# A helical minibinder against archaeal NusA

The binder covers a largely nonpolar surface near the N-terminus of its target, formed by a helix, the loop leading into it and neighbouring strands, with charged side chains around the rim. The target is the probable transcription termination protein NusA from Candidatus Altarchaeales, and the binder is a 65-residue miniprotein that meets it with two helices.

Target sequence: MSTIKWGADEIKNMTLFEILTGVSAMDCVSIDDAVGFLVDEKDMGMAIGKNGESINKVRDKLGKQVFLMQHSQDMQKFIMYALHPAYVRSVRISDTTKGKIASADISKEDYRKAVGESNKKIAIAKLFARRMFDIADIIIKADMSGMPHQRRDVSFRPDNVKRDDSFRKERSFDRRDRKDRDDRKFNR

Starting binder: NKTLDEILWDKRQEFIKRMLRKLKKVLEETEGKSEEEQERRVNEEFAEIQKMINEFDAEMDKLAQ

The predicted pose of the binder on its target:
Amino acid sequence: MSTIKWGADEIKNMTLFEILTGVSAMDCVSIDDAVGFLVDEKDMGMAIGKNGESINKVRDKLGKQVFLMQHSQDMQKFIMYALHPAYVRSVRISDTTKGKIASADISKEDYRKAVGESNKKIAIAKLFARRMFDIADIIIKADMSGMPHQRRDVSFRPDNVKRDDSFRKERSFDRRDRKDRDDRKFNR
Amino acid sequence: NKTLDEILWDKRQEFIKRMLRKLKKVLEETEGKSEEEQERRVNEEFAEIQKMINEFDAEMDKLAQ
């Protein structure tokens, strides 16, 4: 059973977040120069804002890196969402003598996407996982066969979770959804 | 039926919303005043907020047994 405690700094950060985004964060954690906000799934879009304008206001005001983590009551879904845009094949929760351990199976090519710049994304994700689920650690198991199986970003392999054109149809981001018909934009 | 973890989570969400409302109100009441006055009022409010945090934490510890 996790103990979540907030001090004055967390309350100030969440207040600022709500004023700038219109979204009430469910939790806030911080490390050195990064802050994470836990946000309900329905509010993720508003928290980011059009072209990221809302979250950028928060970044500017705090002067720190800011990570949004989508809340879920499902441990595996939380971890899978926290590792976006990495494609997560599976998440397994194991009970050990040292507590619960989450293992995320991803491709080697997605490892850097999963941990984020300077490992701060995964560090924030670990803090929230510990606070919500008593998960002691998140372990990234990249395919270590030494051979990339494929460079397929199925747009986070969510089965077209109604991402109309907000993500999957942005051909400037990912050539995968145009792989079988227009290869010139994807020559990478 | 909610589990103990779910009950504690809901109570934490209710508490943080109450705290955010209090601080937000102070910021609204001091809008248009100097930054010194706003900071002074915020600091005064945090003495009360910290006391409420301590009481809430004690309540949550009891519920978790």

All structures here are computational predictions, and every outcome comes from scoring the modelled interface, not from measurement. Each candidate is compared with its parent, the best design up to that point, and mutations always refer to the binder.

## The first helix, from the target's N-terminus to its helix

R12I ranks lower than the starting design. In the parent, Arg12 on the binder's first helix rests against target Ile4 and Trp6. With isoleucine, the binder cannot be placed reliably, so there are no new contacts to interpret. A short, branched side chain may be a poor substitute for arginine's reach and polar tip.

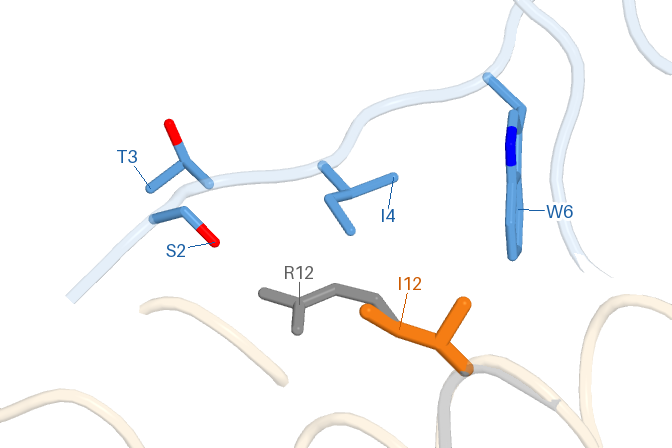
R12I, laid onto the parent's pose near target Ile4 and Trp6, with the old side chain gray, the new one orange and target residues blue. Throughout, dashed lines are the polar contacts of just the one model drawn; the text follows the consensus of the predictions, so the two can differ.

With D5N/L23T, the modelled interface improves, and this candidate becomes the parent. Binder Asp5 lies against target Met1, whereas Asn5 hydrogen-bonds to the backbone of target Met132; unlike a carboxylate, an amide can donate such a bond. Binder Thr23 keeps leucine's contact with target Thr15 and adds a hydrogen bond to it. This comparison cannot divide the credit between the mutations.

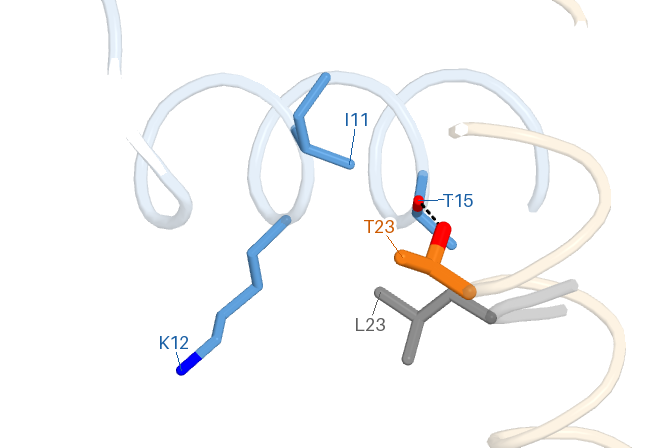
L23T beside target Ile11, Lys12 and Thr15.

I16R is predicted to be harmful. Binder Ile16 sits midway along the first helix, against target Trp6, Met14 and Asp27. Arginine keeps the first two and reaches on to hydrogen-bond with target Ser24 and the Ala25 backbone, but binder Asn5 loses its backbone bond. The new polar contacts probably do not repay the cost of putting a charge in a mostly nonpolar site.

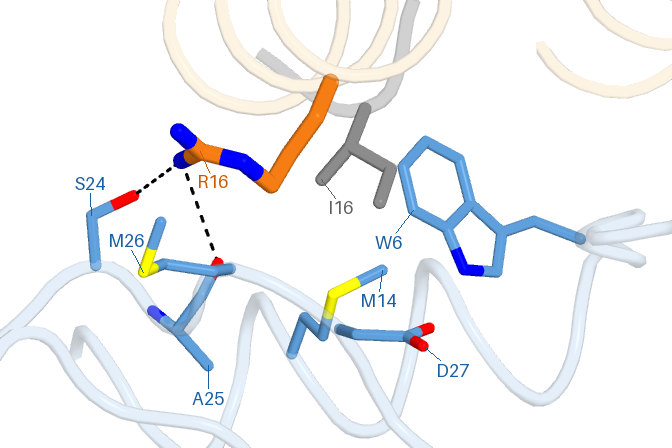
I16R among target Trp6, Met14, Ser24, Ala25, Met26 and Asp27.

For R12K/L27N, predicted affinity is lower. Binder Lys12 rests on target Trp6 instead of Arg131, yet stays near that arginine's positive charge. Farther along the helix, binder Leu27 covers target Thr15 and Ile19, while the polar Asn27 reaches only Ile19. Lysine thus leaves the likely repulsion in place and asparagine gives up nonpolar coverage, though either mutation could account for the decline.

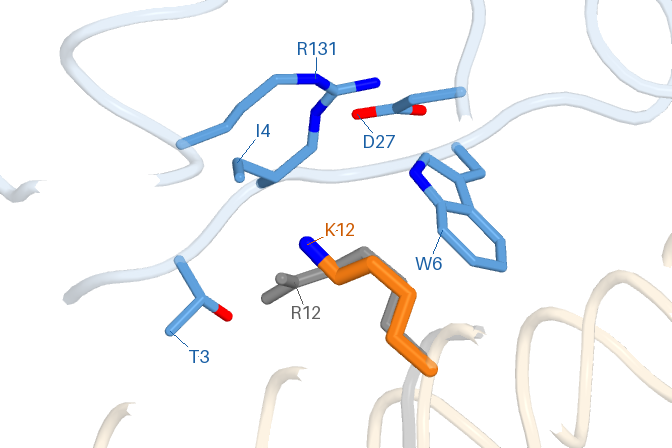
R12K with target Ile4, Trp6, Asp27 and Arg131.

R12K/L20A is inferior by the score. Binder Leu20 lies across target Met14 and Thr15, whereas the small Ala20 meets only Glu18, and binder Lys12 again turns to target Trp6. The whole binder shifts: its Trp9 leaves target Leu38 and Met132 for Met26, and its Asn5 loses the backbone bond. Removing central bulk could explain the shift, but the lysine may also contribute.

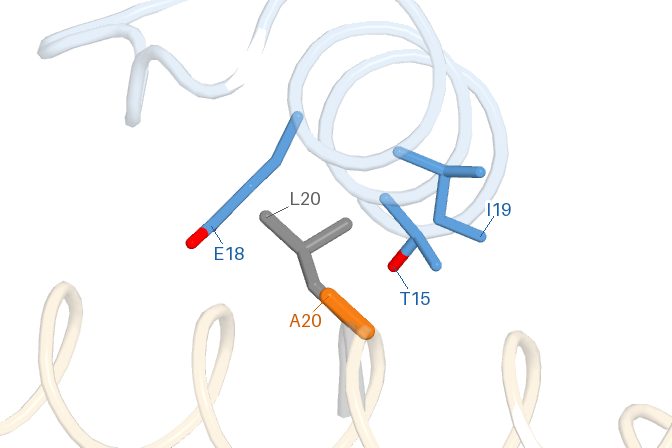
L20A near target Thr15, Glu18 and Ile19, with the parent laid onto the new pose.

## Along the target's helix

Under N5D/F46S, the modelled interface deteriorates. Binder Asp5 gives up the bond to target Met132 and only grazes Met1. On the binder's second helix, Phe46 covers target Ala8 and Lys12, which serine hardly reaches. Binder Thr23 also loses its hydrogen bond to target Thr15. Both mutated sites lose contact, so neither can be blamed alone.

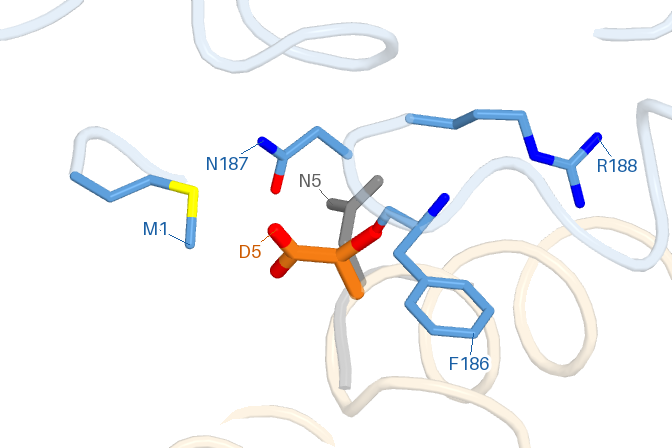
N5D near target Met1, Phe186, Asn187 and Arg188, with the parent laid onto the new pose.

L27Y ranks higher and is carried forward. Binder Tyr27 keeps leucine's contacts with target Thr15 and Ile19 and extends to Leu16. The broad ring appears to cover this nonpolar stretch of the target's helix more fully, enough to outweigh a lost contact between binder Ile53 and target Trp6.

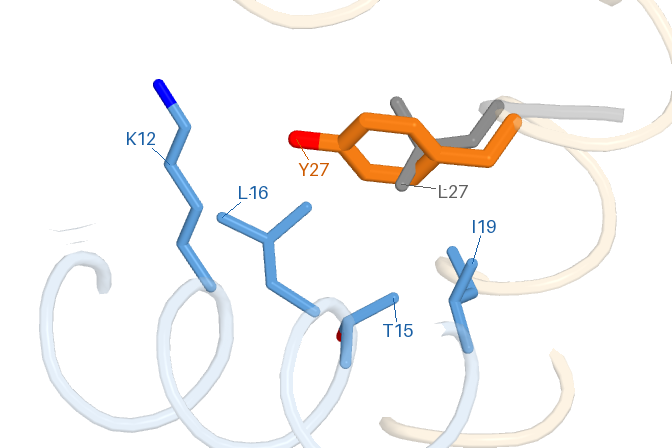
L27Y beside target Thr15, Leu16 and Ile19.

T23L is predicted to be harmless, ranking about level with the parent, which stays. Binder Leu23 trades the hydrogen bond to target Thr15 for wider packing across Ile11, Lys12 and Thr15. Elsewhere, binder Trp9 changes partners and Asn5 loses its backbone bond. Position 23 seems to accept either chemistry, which hints that D5N drove the earlier gain, although the background now differs.

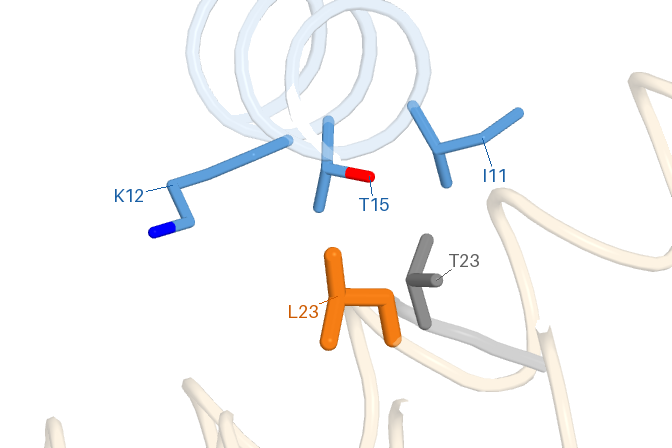
T23L with target Ile11, Lys12 and Thr15.

F46L gives higher predicted affinity and joins the parent. Binder Leu46 keeps target Ala8 and Lys12 but drops phenylalanine's contact with Ile11. Along the second helix, binder Val42, Ile49 and Ile53 gain contacts with target Lys12, Ala8 and Trp6 respectively, although binder Thr23 loses its hydrogen bond. The smaller side chain plausibly lets the whole helix settle closer.

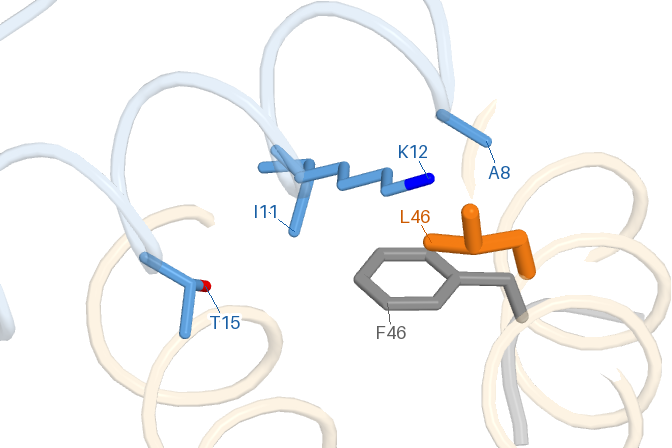
F46L facing target Ala8, Ile11, Lys12 and Thr15.

I16F/K24T ranks far lower. Binder Phe16 still meets target Trp6 but exchanges Met14 for Ile11. Binder Lys24 forms a salt bridge with target Glu18, which the short, neutral Thr24 cannot replace; it merely brushes target Thr15. Binder Asn5, Trp9 and Val42 lose contacts too. A bulky ring at the centre and a missing charge pair are both credible causes, and they are not tested separately.

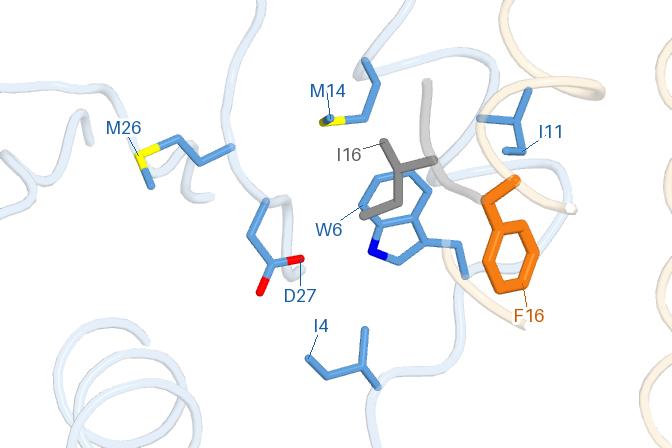
I16F among target Trp6, Ile11, Met14, Met26 and Asp27.

With L46Y, the modelled interface deteriorates sharply. Binder Tyr46 adds target Ile11 to leucine's contacts with Ala8 and Lys12, and binder Thr23 regains its hydrogen bond, so the contacts do not explain the drop. One possibility is that the ring crowds the site while its hydroxyl is buried without a partner.

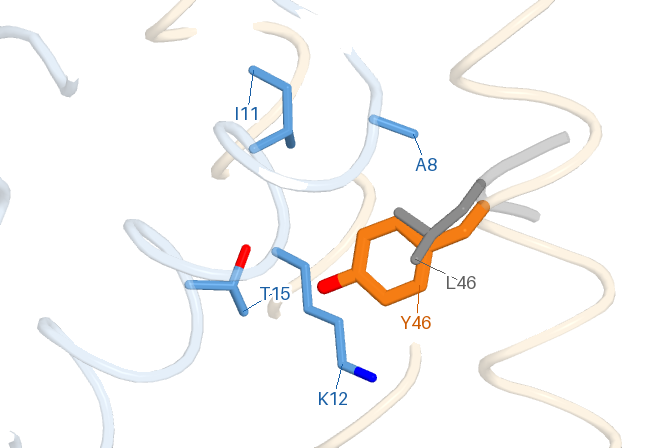
L46Y next to target Ala8, Ile11, Lys12 and Thr15.

## The Arg131 edge, the Trp6 loop and the adjoining helix

N5Q/D57Q is superior by the score and becomes the parent. The longer binder Gln5 moves its backbone hydrogen bond from target Met132 to Arg131 and also lies against Asp134. On the second helix, binder Gln57 rests on target Trp6, which aspartate only skims, and binder Ile53 gains target Ala8. Extra reach may help at both sites, but their shares are unknown.

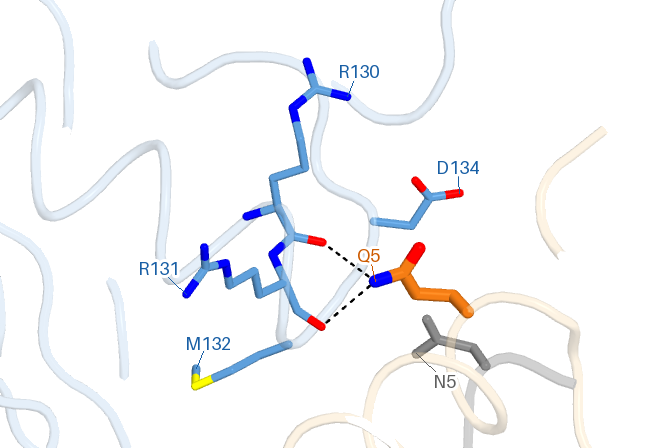
N5Q beside target Arg130, Arg131, Met132 and Asp134.

L46F lowers predicted affinity. Binder Phe46 recovers the contact with target Ile11, and the first helix gains hydrogen bonds. On the second helix, however, binder Glu39 loses its salt bridge to target Lys12, Val42 leaves that same lysine, and Phe56 parts from target Trp6. This mirrors F46L and supports the idea that a ring here props the helix away from the target.

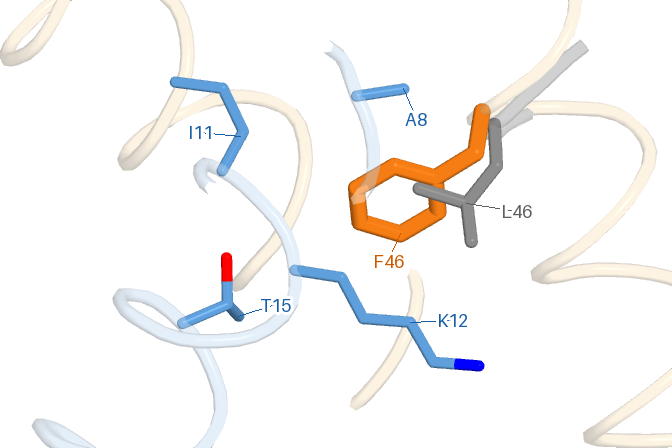
L46F with target Ala8, Ile11, Lys12 and Thr15.

M19R ranks below the parent. Methionine and arginine at this first-helix position both lie against target Ile11. Binder Leu20 gains target Ile11 and Thr15, while binder Phe56 loses target Trp6. These changes say little about the result, but a charged group is probably a poorer neighbour for an isoleucine than the nonpolar methionine is.

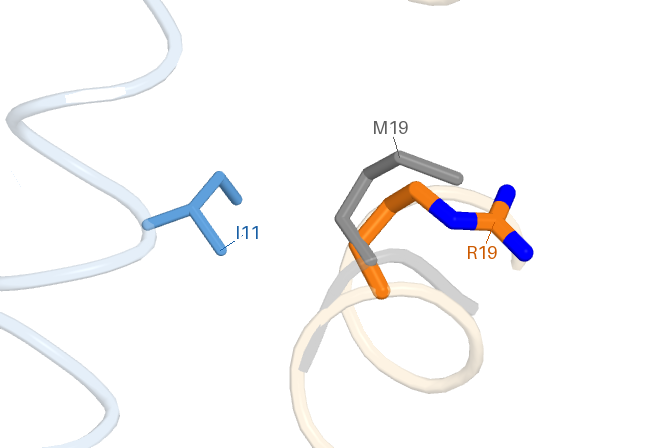
M19R beside target Ile11.

Q13W/F56L is predicted to be very harmful. Binder Gln13 hydrogen-bonds to the backbone of target Met26, whereas tryptophan only leans on that residue. Binder Leu56 makes no lasting contact where phenylalanine reaches target Trp6. A new salt bridge from binder Arg12 to target Asp27 does not compensate, and binder Gln5, Ile16 and Ile49 lose contacts as well. The lost bond, the lost aromatic packing or both may be responsible.

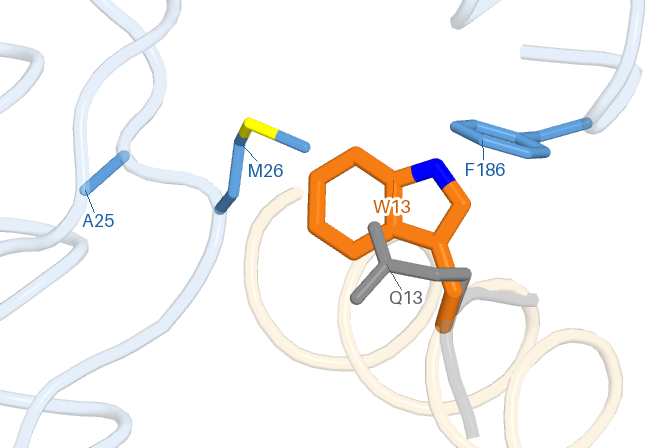
Q13W near target Ala25, Met26 and Phe186, with the parent laid onto the new pose.

For Q5S/Y27L, predicted affinity is lower. Binder Ser5 lacks glutamine's bond to the target Arg131 backbone and only grazes Met132, Phe133 and Asp134. Binder Leu27 keeps target Ile19 but uncovers Thr15 and Leu16. Binder Val42 and Phe56 also lose contacts, despite some gains on the first helix. The earlier L27Y result suggests that removing tyrosine is part of the cost; serine's share is uncertain.

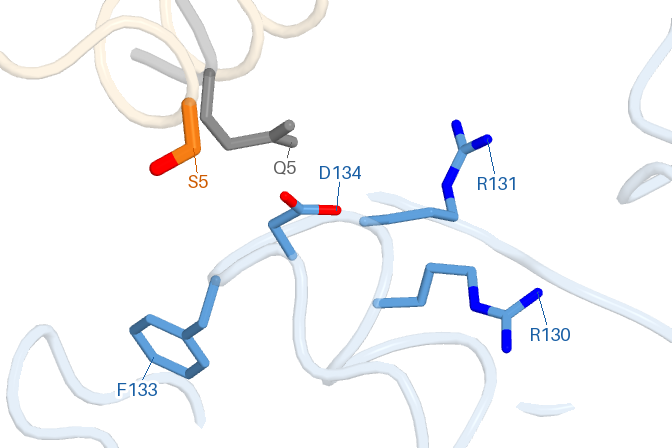
Q5S with target Arg130, Arg131, Phe133 and Asp134.

## The whole interface

The best design is the N5Q/D57Q candidate, which differs from the start by D5Q/L23T/L27Y/F46L/D57Q. It ranks far higher than the start, and its interface is predicted with confidence.

Final binder: NKTLQEILWDKRQEFIKRMLRKTKKVYEETEGKSEEEQERRVNEELAEIQKMINEFQAEMDKLAQ

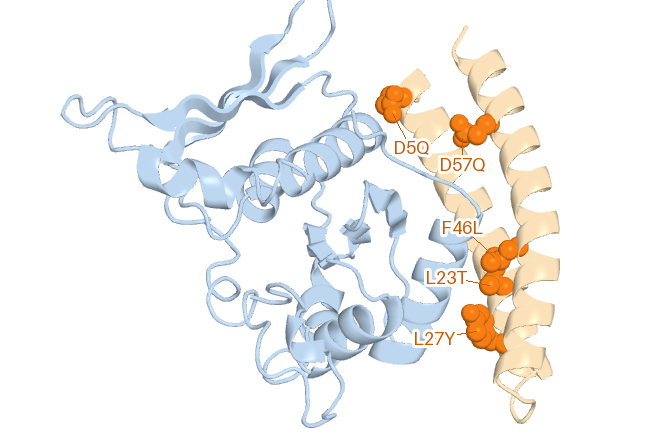
The final complex, with the target pale blue, the binder pale orange and side chains that differ from the start as orange spheres.

The predictions favor a nonpolar centre, with binder Ile16, Met19 and Leu20 over target Trp6, Ile11 and Met14. Aromatic side chains flank it: binder Trp9 on target Leu38 and Met132, binder Phe15 and Phe56 on target Trp6, and binder Tyr27 across target Thr15, Leu16 and Ile19. Binder position 46 does best with a medium-sized aliphatic residue. Tyr27 and Leu46 have the clearest support, since each improves the modelled interface as a single mutation.

Around this centre, the favored design has binder Gln5 and Gln13 bonding to the target's backbone, binder Gln57 against target Trp6, and salt bridges from binder Lys24 and Glu39 to target Glu18 and Lys12. Evidence for these comes from paired mutations or contacts alone. Binder position 23 takes threonine or leucine, while every candidate that replaces Arg12 ranks lower.

The predictions argue against arginine at binder positions 16 and 19 and against an aromatic ring at 46. Less directly, they disfavor large rings at 13 and 16 and smaller side chains at 5, 20, 24, 27 and 56, as well as serine at 46. On this surface, an extra local contact appears to be worth less than keeping both helices seated along their length.